Engineer: The target is ORF060 from Bacilli: MDTNKLKSKLVYNKIDPSTLLDSLKEKGINISKSSYYKRMRGEVEFSLSEIRSIADILELTPEEIMDIFFN

The starting antibody Fv, numbered sequentially along each chain: VH: QVQLQQSGPGLVKPSQTLSLTCAISGDSITSKGSWWNWIRQSPSRGLEWLGRIGYYRRRKNDYALSVKSRITINPDTSKNQFSLQLNSVTPEDTAVYYCARESVSYYWAIDIWGQGTLVTVSS VL: DIQMTQSPSSLSASVGDRVTITCRASQTVIKLLAWYQQKPGKAPKLLIYAAKKLQSGVPSRFSGSGSGTDFTLTISSLQPEDFATYYCQQLIDIFTFGQGTKVEIK

In silico complex, binder last:
Amino acid sequence: MDTNKLKSKLVYNKIDPSTLLDSLKEKGINISKSSYYKRMRGEVEFSLSEIRSIADILELTPEEIMDIFFN
Amino acid sequence: QVQLQQSGPGLVKPSQTLSLTCAISGDSITSKGSWWNWIRQSPSRGLEWLGRIGYYRRRKNDYALSVKSRITINPDTSKNQFSLQLNSVTPEDTAVYYCARESVSYYWAIDIWGQGTLVTVSS
Amino acid sequence: DIQMTQSPSSLSASVGDRVTITCRASQTVIKLLAWYQQKPGKAPKLLIYAAKKLQSGVPSRFSGSGSGTDFTLTISSLQPEDFATYYCQQLIDIFTFGQGTKVEIK
């Protein structure tokens, strides 16, 4: 995963981590803040359902999805 | 053009193992943006997803809970194929079986389906 | 598992009619929903992905709408080749399909 590209998309969309996690929770995806930072450090992988929901929230293109999560 | 070609026996006896193979042409089983699925269809159950195999650096399989104890999906990267094995079959496993490509390009929708294989489980 | 319920189970319509098929999810699926068309003896064919995006080669009379739990497939002017069974599918994690809606000639 390219963490810097994901952070860049969050900044571009003006979404901080707590706002992202709240949006995920609204969509039925529950990730604690600590679990989020484990994923951002590469200690745990995002699940497919988490990736799909993040892609929806950030309106990522297929190319962006590949560049961020499947590089 | 991407095509999925299925092969395998159409008749399986109860308690035996159902075994099917899907050959991929026009794409690679190791394509990072693709997942390879098995789906079956019967008049009583409709379309039923069975499982998928992951594409990338850490091959990952997800299976439907209803078959998780009996199903295995395996790649054969040298032949660009993947297989379905379903153990301990009963007549309720009688269905048309499809292999299918799930693609990031279509936000993980199934864009390519195999031709389908009717598998009958009968004595 | 997320249950997908289609309505109606079947309908009869004439060429030129506007047809609407609904799909309801037991939990939110966001916009992760696809629609498929299936004709007898054939594999399903992708029509719509991401709830609203039309697959290449699919006529513009097909459209999808909705997000969250309630989704619709609309055929604005039914054509002879549109008589088929239509399925919705959620794509959150473990895939599930609706039971199908058969569109028949009136």

Analyst: All structures, and all judgments of whether a mutation strengthens, weakens or preserves binding, are computed rather than measured.

Engineer: How do you rate heavy W35F with heavy G54W?

Analyst: Most likely beneficial, with a large predicted gain. Heavy Phe35 keeps the old contacts with target Leu48 and Phe70, while heavy Trp54 reaches Leu48 where glycine had no steady partner. Fuller coverage of that hydrophobic patch may help, though nearby polar contacts also rearrange and neither mutation is isolated. This mutant becomes the baseline.

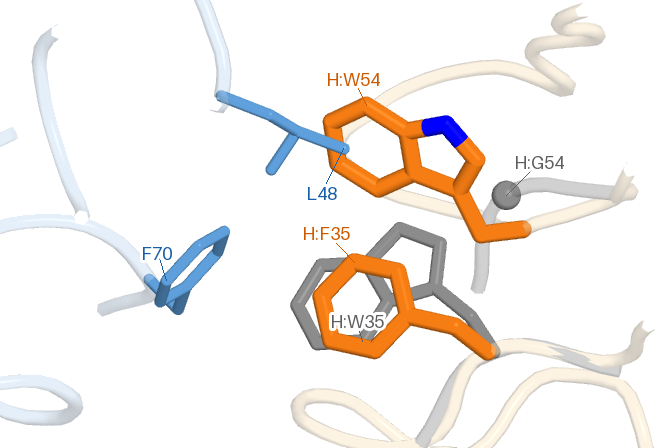
Heavy W35F and G54W by target Leu48 and Phe70, with old side chains gray, new ones orange and target residues blue. Only one of the repeated predictions is pictured each time, with dashes for its possible hydrogen bonds; the text counts only contacts that most of the models share.

Engineer: True or false: heavy Y107I with light D93E would favor binding over the baseline.

Analyst: False; predicted binding is about the same, so the baseline stays. Heavy Ile107 still meets target Pro62 but gives up tyrosine's contact with target Ile65 and its hydrogen bond to the Leu60 backbone. Light Glu93 rests against target Ser49 as aspartate does.

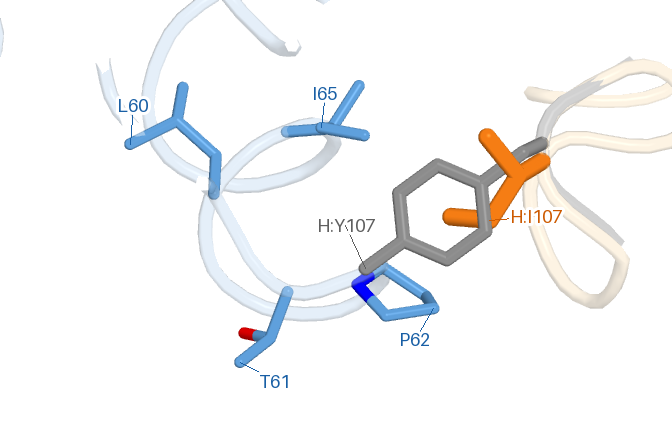
Heavy Y107I by target Leu60, Pro62 and Ile65.

Engineer: What's the verdict on light I30K with light L91Y?

Analyst: Unfavorable: weaker predicted binding. Light Lys30 loses isoleucine's contact with target Ser53 and puts a positive charge beside target Lys27, which may be costly. Light Tyr91 keeps the backbone hydrogen bond to target Arg52, but its bulk could also matter. Neither is kept.

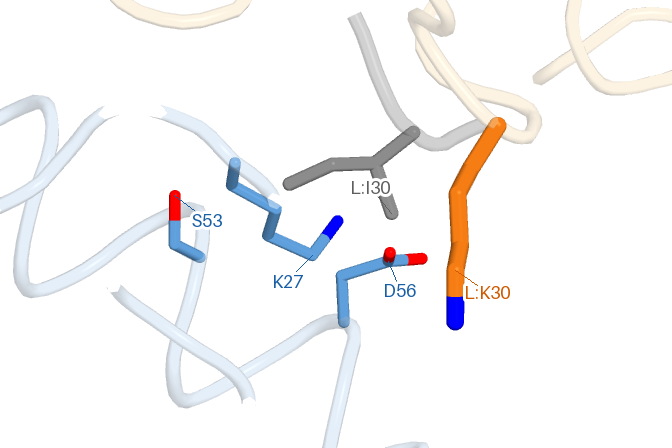
Light I30K by target Lys27, Ser53 and Asp56.

Engineer: With heavy S105G, is binding tightened or loosened?

Analyst: Seemingly neither, in the model. Serine and glycine both only graze target Pro62, so there is probably little to lose. Serine stays.

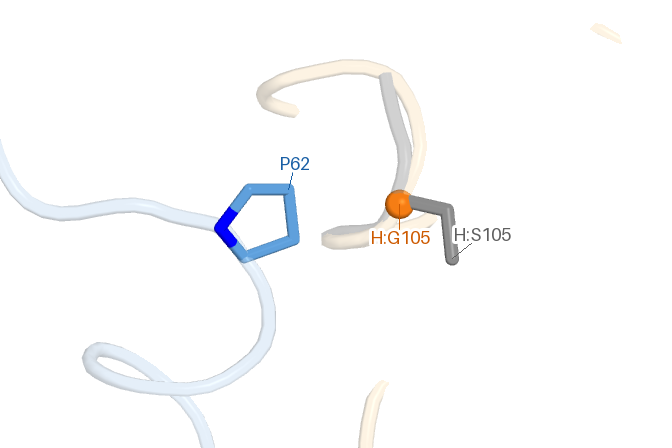
Heavy S105G by target Pro62.

Engineer: Rate heavy G33V with heavy R58E.

Analyst: Most likely harmful to predicted binding. Heavy Val33 fits against target Met66 more fully than glycine, but heavy Glu58 forfeits arginine's salt bridge to target Glu45. Placing an acid near an acid plausibly outweighs the added packing, even though heavy Arg57 picks up a bridge. The baseline holds.

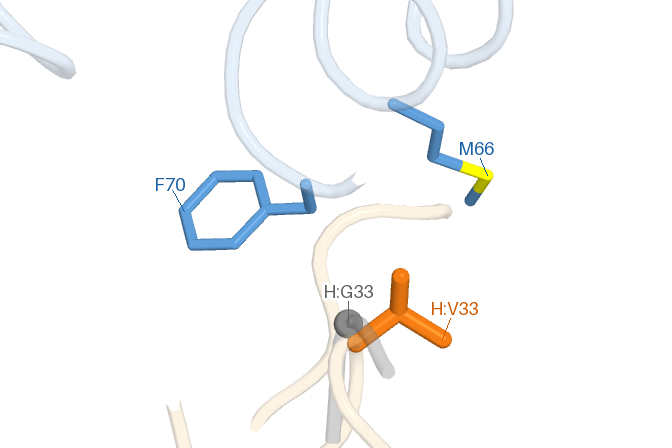
Heavy G33V by target Met66 and Phe70.

Engineer: True or false: heavy K32T with heavy Y107V would favor binding.

Analyst: False; no real change is expected, and neither is kept. Heavy Thr32 trades a hydrogen bond to the target's Asn71 backbone for packing against its Met66 and Phe70. Heavy Val107 retains only a faint touch on target Pro62. Gains and losses may cancel, or both may be small.

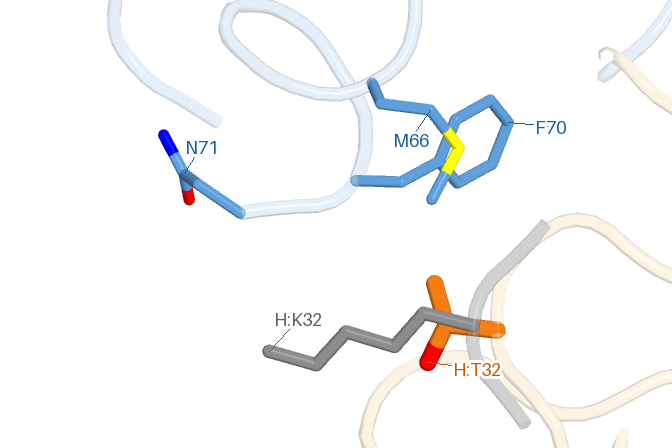
Heavy K32T by target Met66, Phe70 and Asn71.

Engineer: What's the verdict on heavy V104P?

Analyst: Unfavorable: much weaker predicted binding. Heavy Val104 nestles among target Pro62, Ile65, Met66 and Phe70, whereas proline loses Pro62 and Phe70. Valine's branched shape apparently suits this hydrophobic surface, and proline may also constrain the loop's backbone. Valine stays.

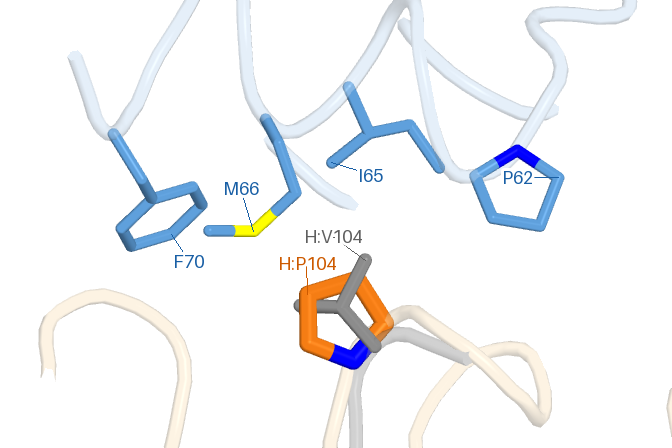
Heavy V104P by target Pro62, Ile65, Met66 and Phe70.

Engineer: Do heavy K32P and heavy W54N together tighten or loosen binding?

Analyst: Loosen it, by the look of the prediction, so both are dropped. Heavy Asn54 loses tryptophan's hold on target Leu48. Heavy Pro32 exchanges the hydrogen bond to target Asn71 for contact with target Met66, and heavy Arg58 loses its salt bridge. This fits a benefit from covering Leu48, without proving it.

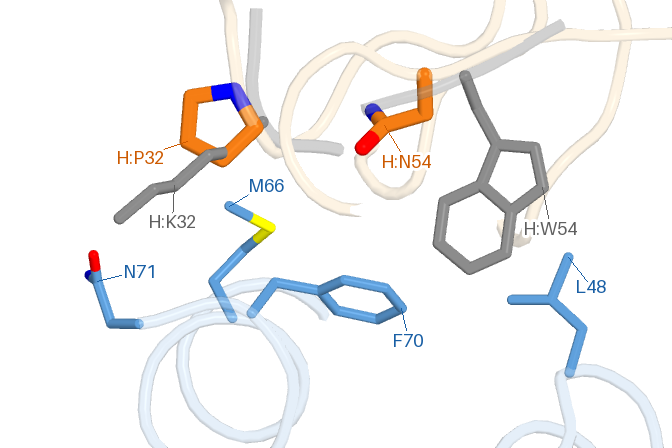
Heavy K32P and W54N by target Leu48, Met66, Phe70 and Asn71.

Engineer: How would you rate light I30L?

Analyst: Beneficial, most likely, as modelled. Light Leu30 keeps isoleucine's contacts with target Lys27, Ser53 and Asp56 and adds target Ile29. Light Lys31 also regains a salt bridge to target Asp56. Moving the side chain's branch point seems to improve the fit, and this is the new baseline.

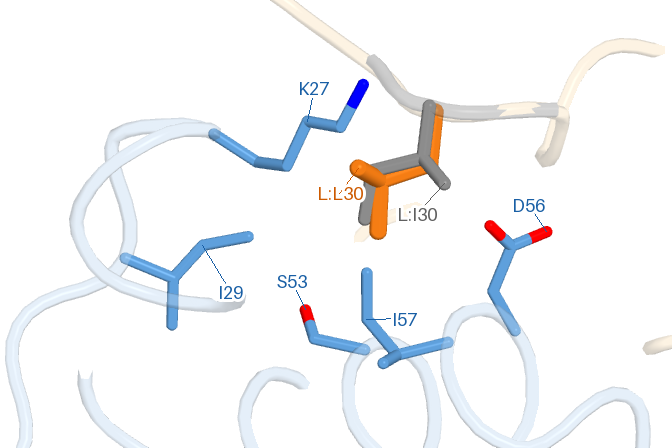
Light I30L by target Lys27, Ile29, Ser53 and Asp56.

Engineer: True or false: heavy E102L with light D93Q would favor binding.

Analyst: False; it is predicted to disfavor binding strongly. Heavy Leu102 cannot replace glutamate's salt bridge to target Arg52. Light Gln93 leaves target Ser49 for glancing contacts, and light Lys31 loses its bonds to target Asp56. Leaving the target's arginine without its countercharge is a likely cause, though not an isolated one. Neither is kept.

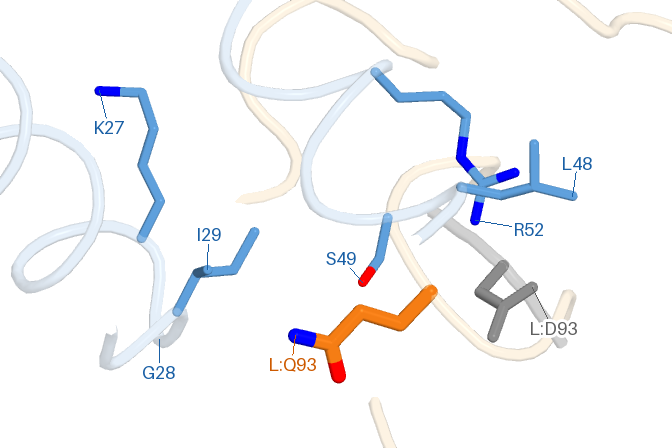
Light D93Q by target Gly28, Ile29, Ser49 and Arg52.

Engineer: What's the verdict on light I92L with light D93A?

Analyst: Indifferent: no real change in computed binding. Light Leu92 replaces packing against target Ser49 with a backbone hydrogen bond to it, and meets target Ser53. Light Ala93 only brushes target Ser49 and Arg52, suggesting the aspartate side chain is dispensable. The baseline stands.

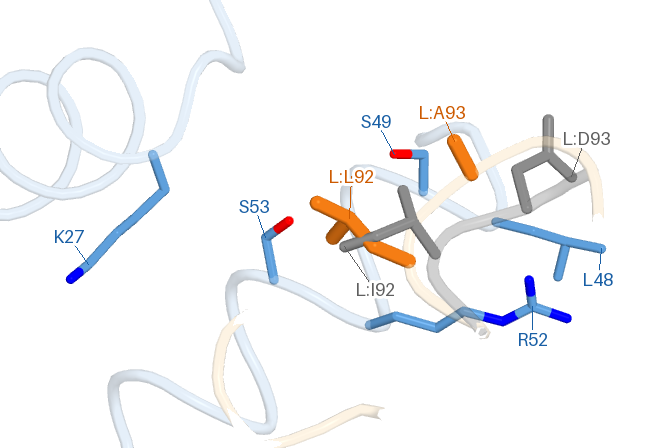
Light I92L and D93A by target Ser49, Arg52 and Ser53.

Engineer: With heavy S105Y and light L30F, is binding tightened or loosened?

Analyst: Seemingly neither, by prediction. Heavy Tyr105 lies against target Pro62 and Met66, while light Phe30 swaps target Ile29 for Ile57. Heavy Trp108 loses target Ile51, perhaps offsetting any gain. Neither ring is carried forward.

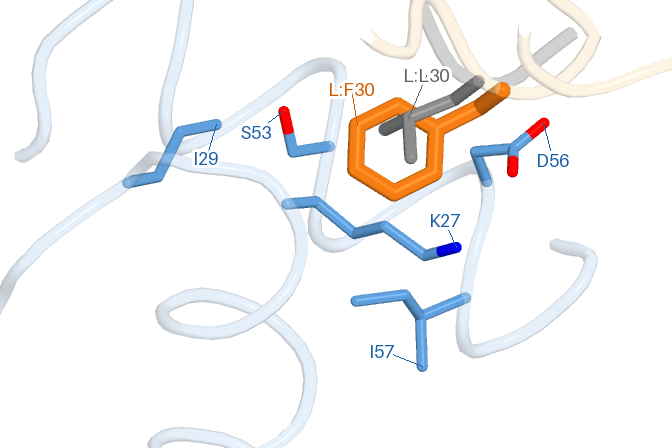
Light L30F by target Lys27, Ile29, Asp56 and Ile57.

Engineer: Rate light L91V with light I92S.

Analyst: Most likely beneficial to predicted binding. Light Val91 preserves the backbone hydrogen bond to target Arg52. Where isoleucine simply leaned on target Ser49, light Ser92 bonds to it through the backbone and also hydrogen-bonds to target Lys27. Light Gln27 and Asp93 gain hydrogen bonds to target Lys27 and Arg52, respectively. Smaller side chains may let this polar network form. Both join the baseline.

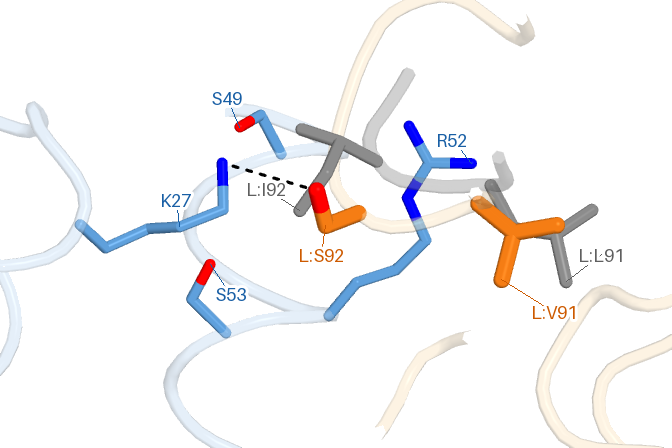
Light L91V and I92S by target Lys27, Ser49 and Arg52.

Engineer: True or false: heavy S105D with light S92Y would favor binding.

Analyst: False; weaker binding is expected. Heavy Asp105, like serine, hardly reaches target Pro62. Light Tyr92 bonds to the target's Lys27 backbone but loses the bond to target Ser49, and light Gln27 loses its hydrogen bond too. The disrupted network may be responsible, although the added charge could contribute. The baseline is unchanged.

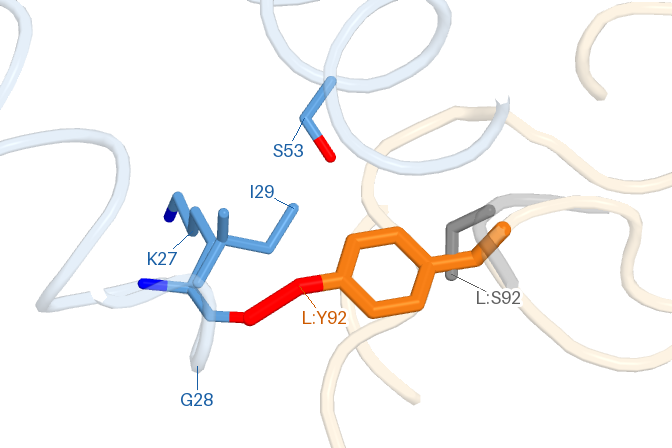
Light S92Y by target Lys27, Gly28, Ile29 and Ser53.

Engineer: What's the verdict on light S92W?

Analyst: Unfavorable: weaker modelled binding. Light Trp92 touches target Ile29 and hydrogen-bonds to target Ser53, but serine's bonds to target Lys27 and Ser49 disappear, as does the one from light Gln27. A bulky ring seems to cost more here than it gains, so serine stays.

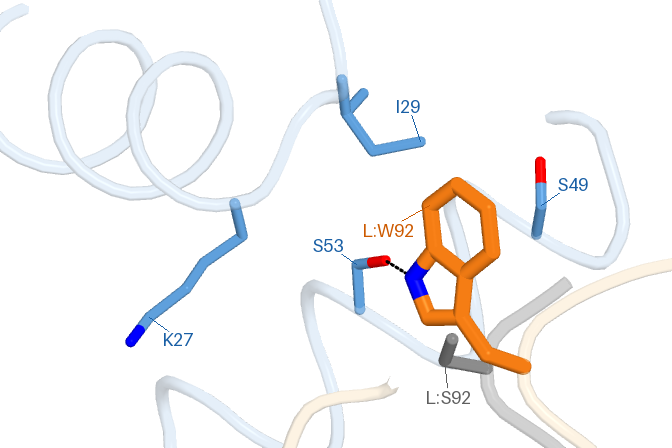
Light S92W by target Lys27, Ile29, Ser49 and Ser53.

Engineer: Which design is best overall?

Analyst: The one carrying heavy W35F and G54W with light I30L, L91V and I92S. It is predicted to bind far better than the start, with a confidently modelled interface: VH: QVQLQQSGPGLVKPSQTLSLTCAISGDSITSKGSFWNWIRQSPSRGLEWLGRIWYYRRRKNDYALSVKSRITINPDTSKNQFSLQLNSVTPEDTAVYYCARESVSYYWAIDIWGQGTLVTVSS VL: DIQMTQSPSSLSASVGDRVTITCRASQTVLKLLAWYQQKPGKAPKLLIYAAKKLQSGVPSRFSGSGSGTDFTLTISSLQPEDFATYYCQQVSDIFTFGQGTKVEIK

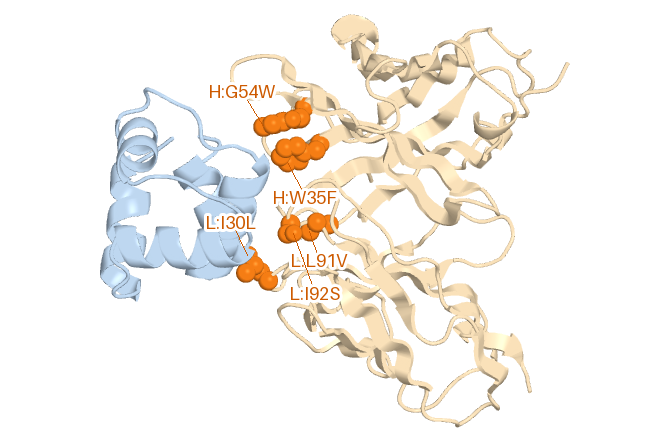
The final complex, with the target pale blue, the binder pale orange and side chains that differ from the start as orange spheres.

Engineer: What does this target want from a binder?

Analyst: The predictions favor hydrophobic coverage from the heavy chain: aromatics at heavy 35 and 54 over target Leu48 and Phe70, and valine at heavy 104 among target Pro62, Ile65, Met66 and Phe70. Heavy Trp108 packs nearby, though no mutant tests it. They also appear to favor complementary charges, with heavy Glu102 facing target Arg52, light Lys31 facing target Asp56, and basic heavy residues near target Glu45.

On the light chain, they favor leucine at 30 and compact valine and serine at 91 and 92. Heavy 105, heavy 107 and light 93 tolerate some variation. They argue against proline at heavy 104 and large rings at light 92. Less certainly, since the evidence comes from paired mutations, they disfavor lysine at light 30, asparagine at heavy 54, an acid at heavy 58 and losing the acid at heavy 102.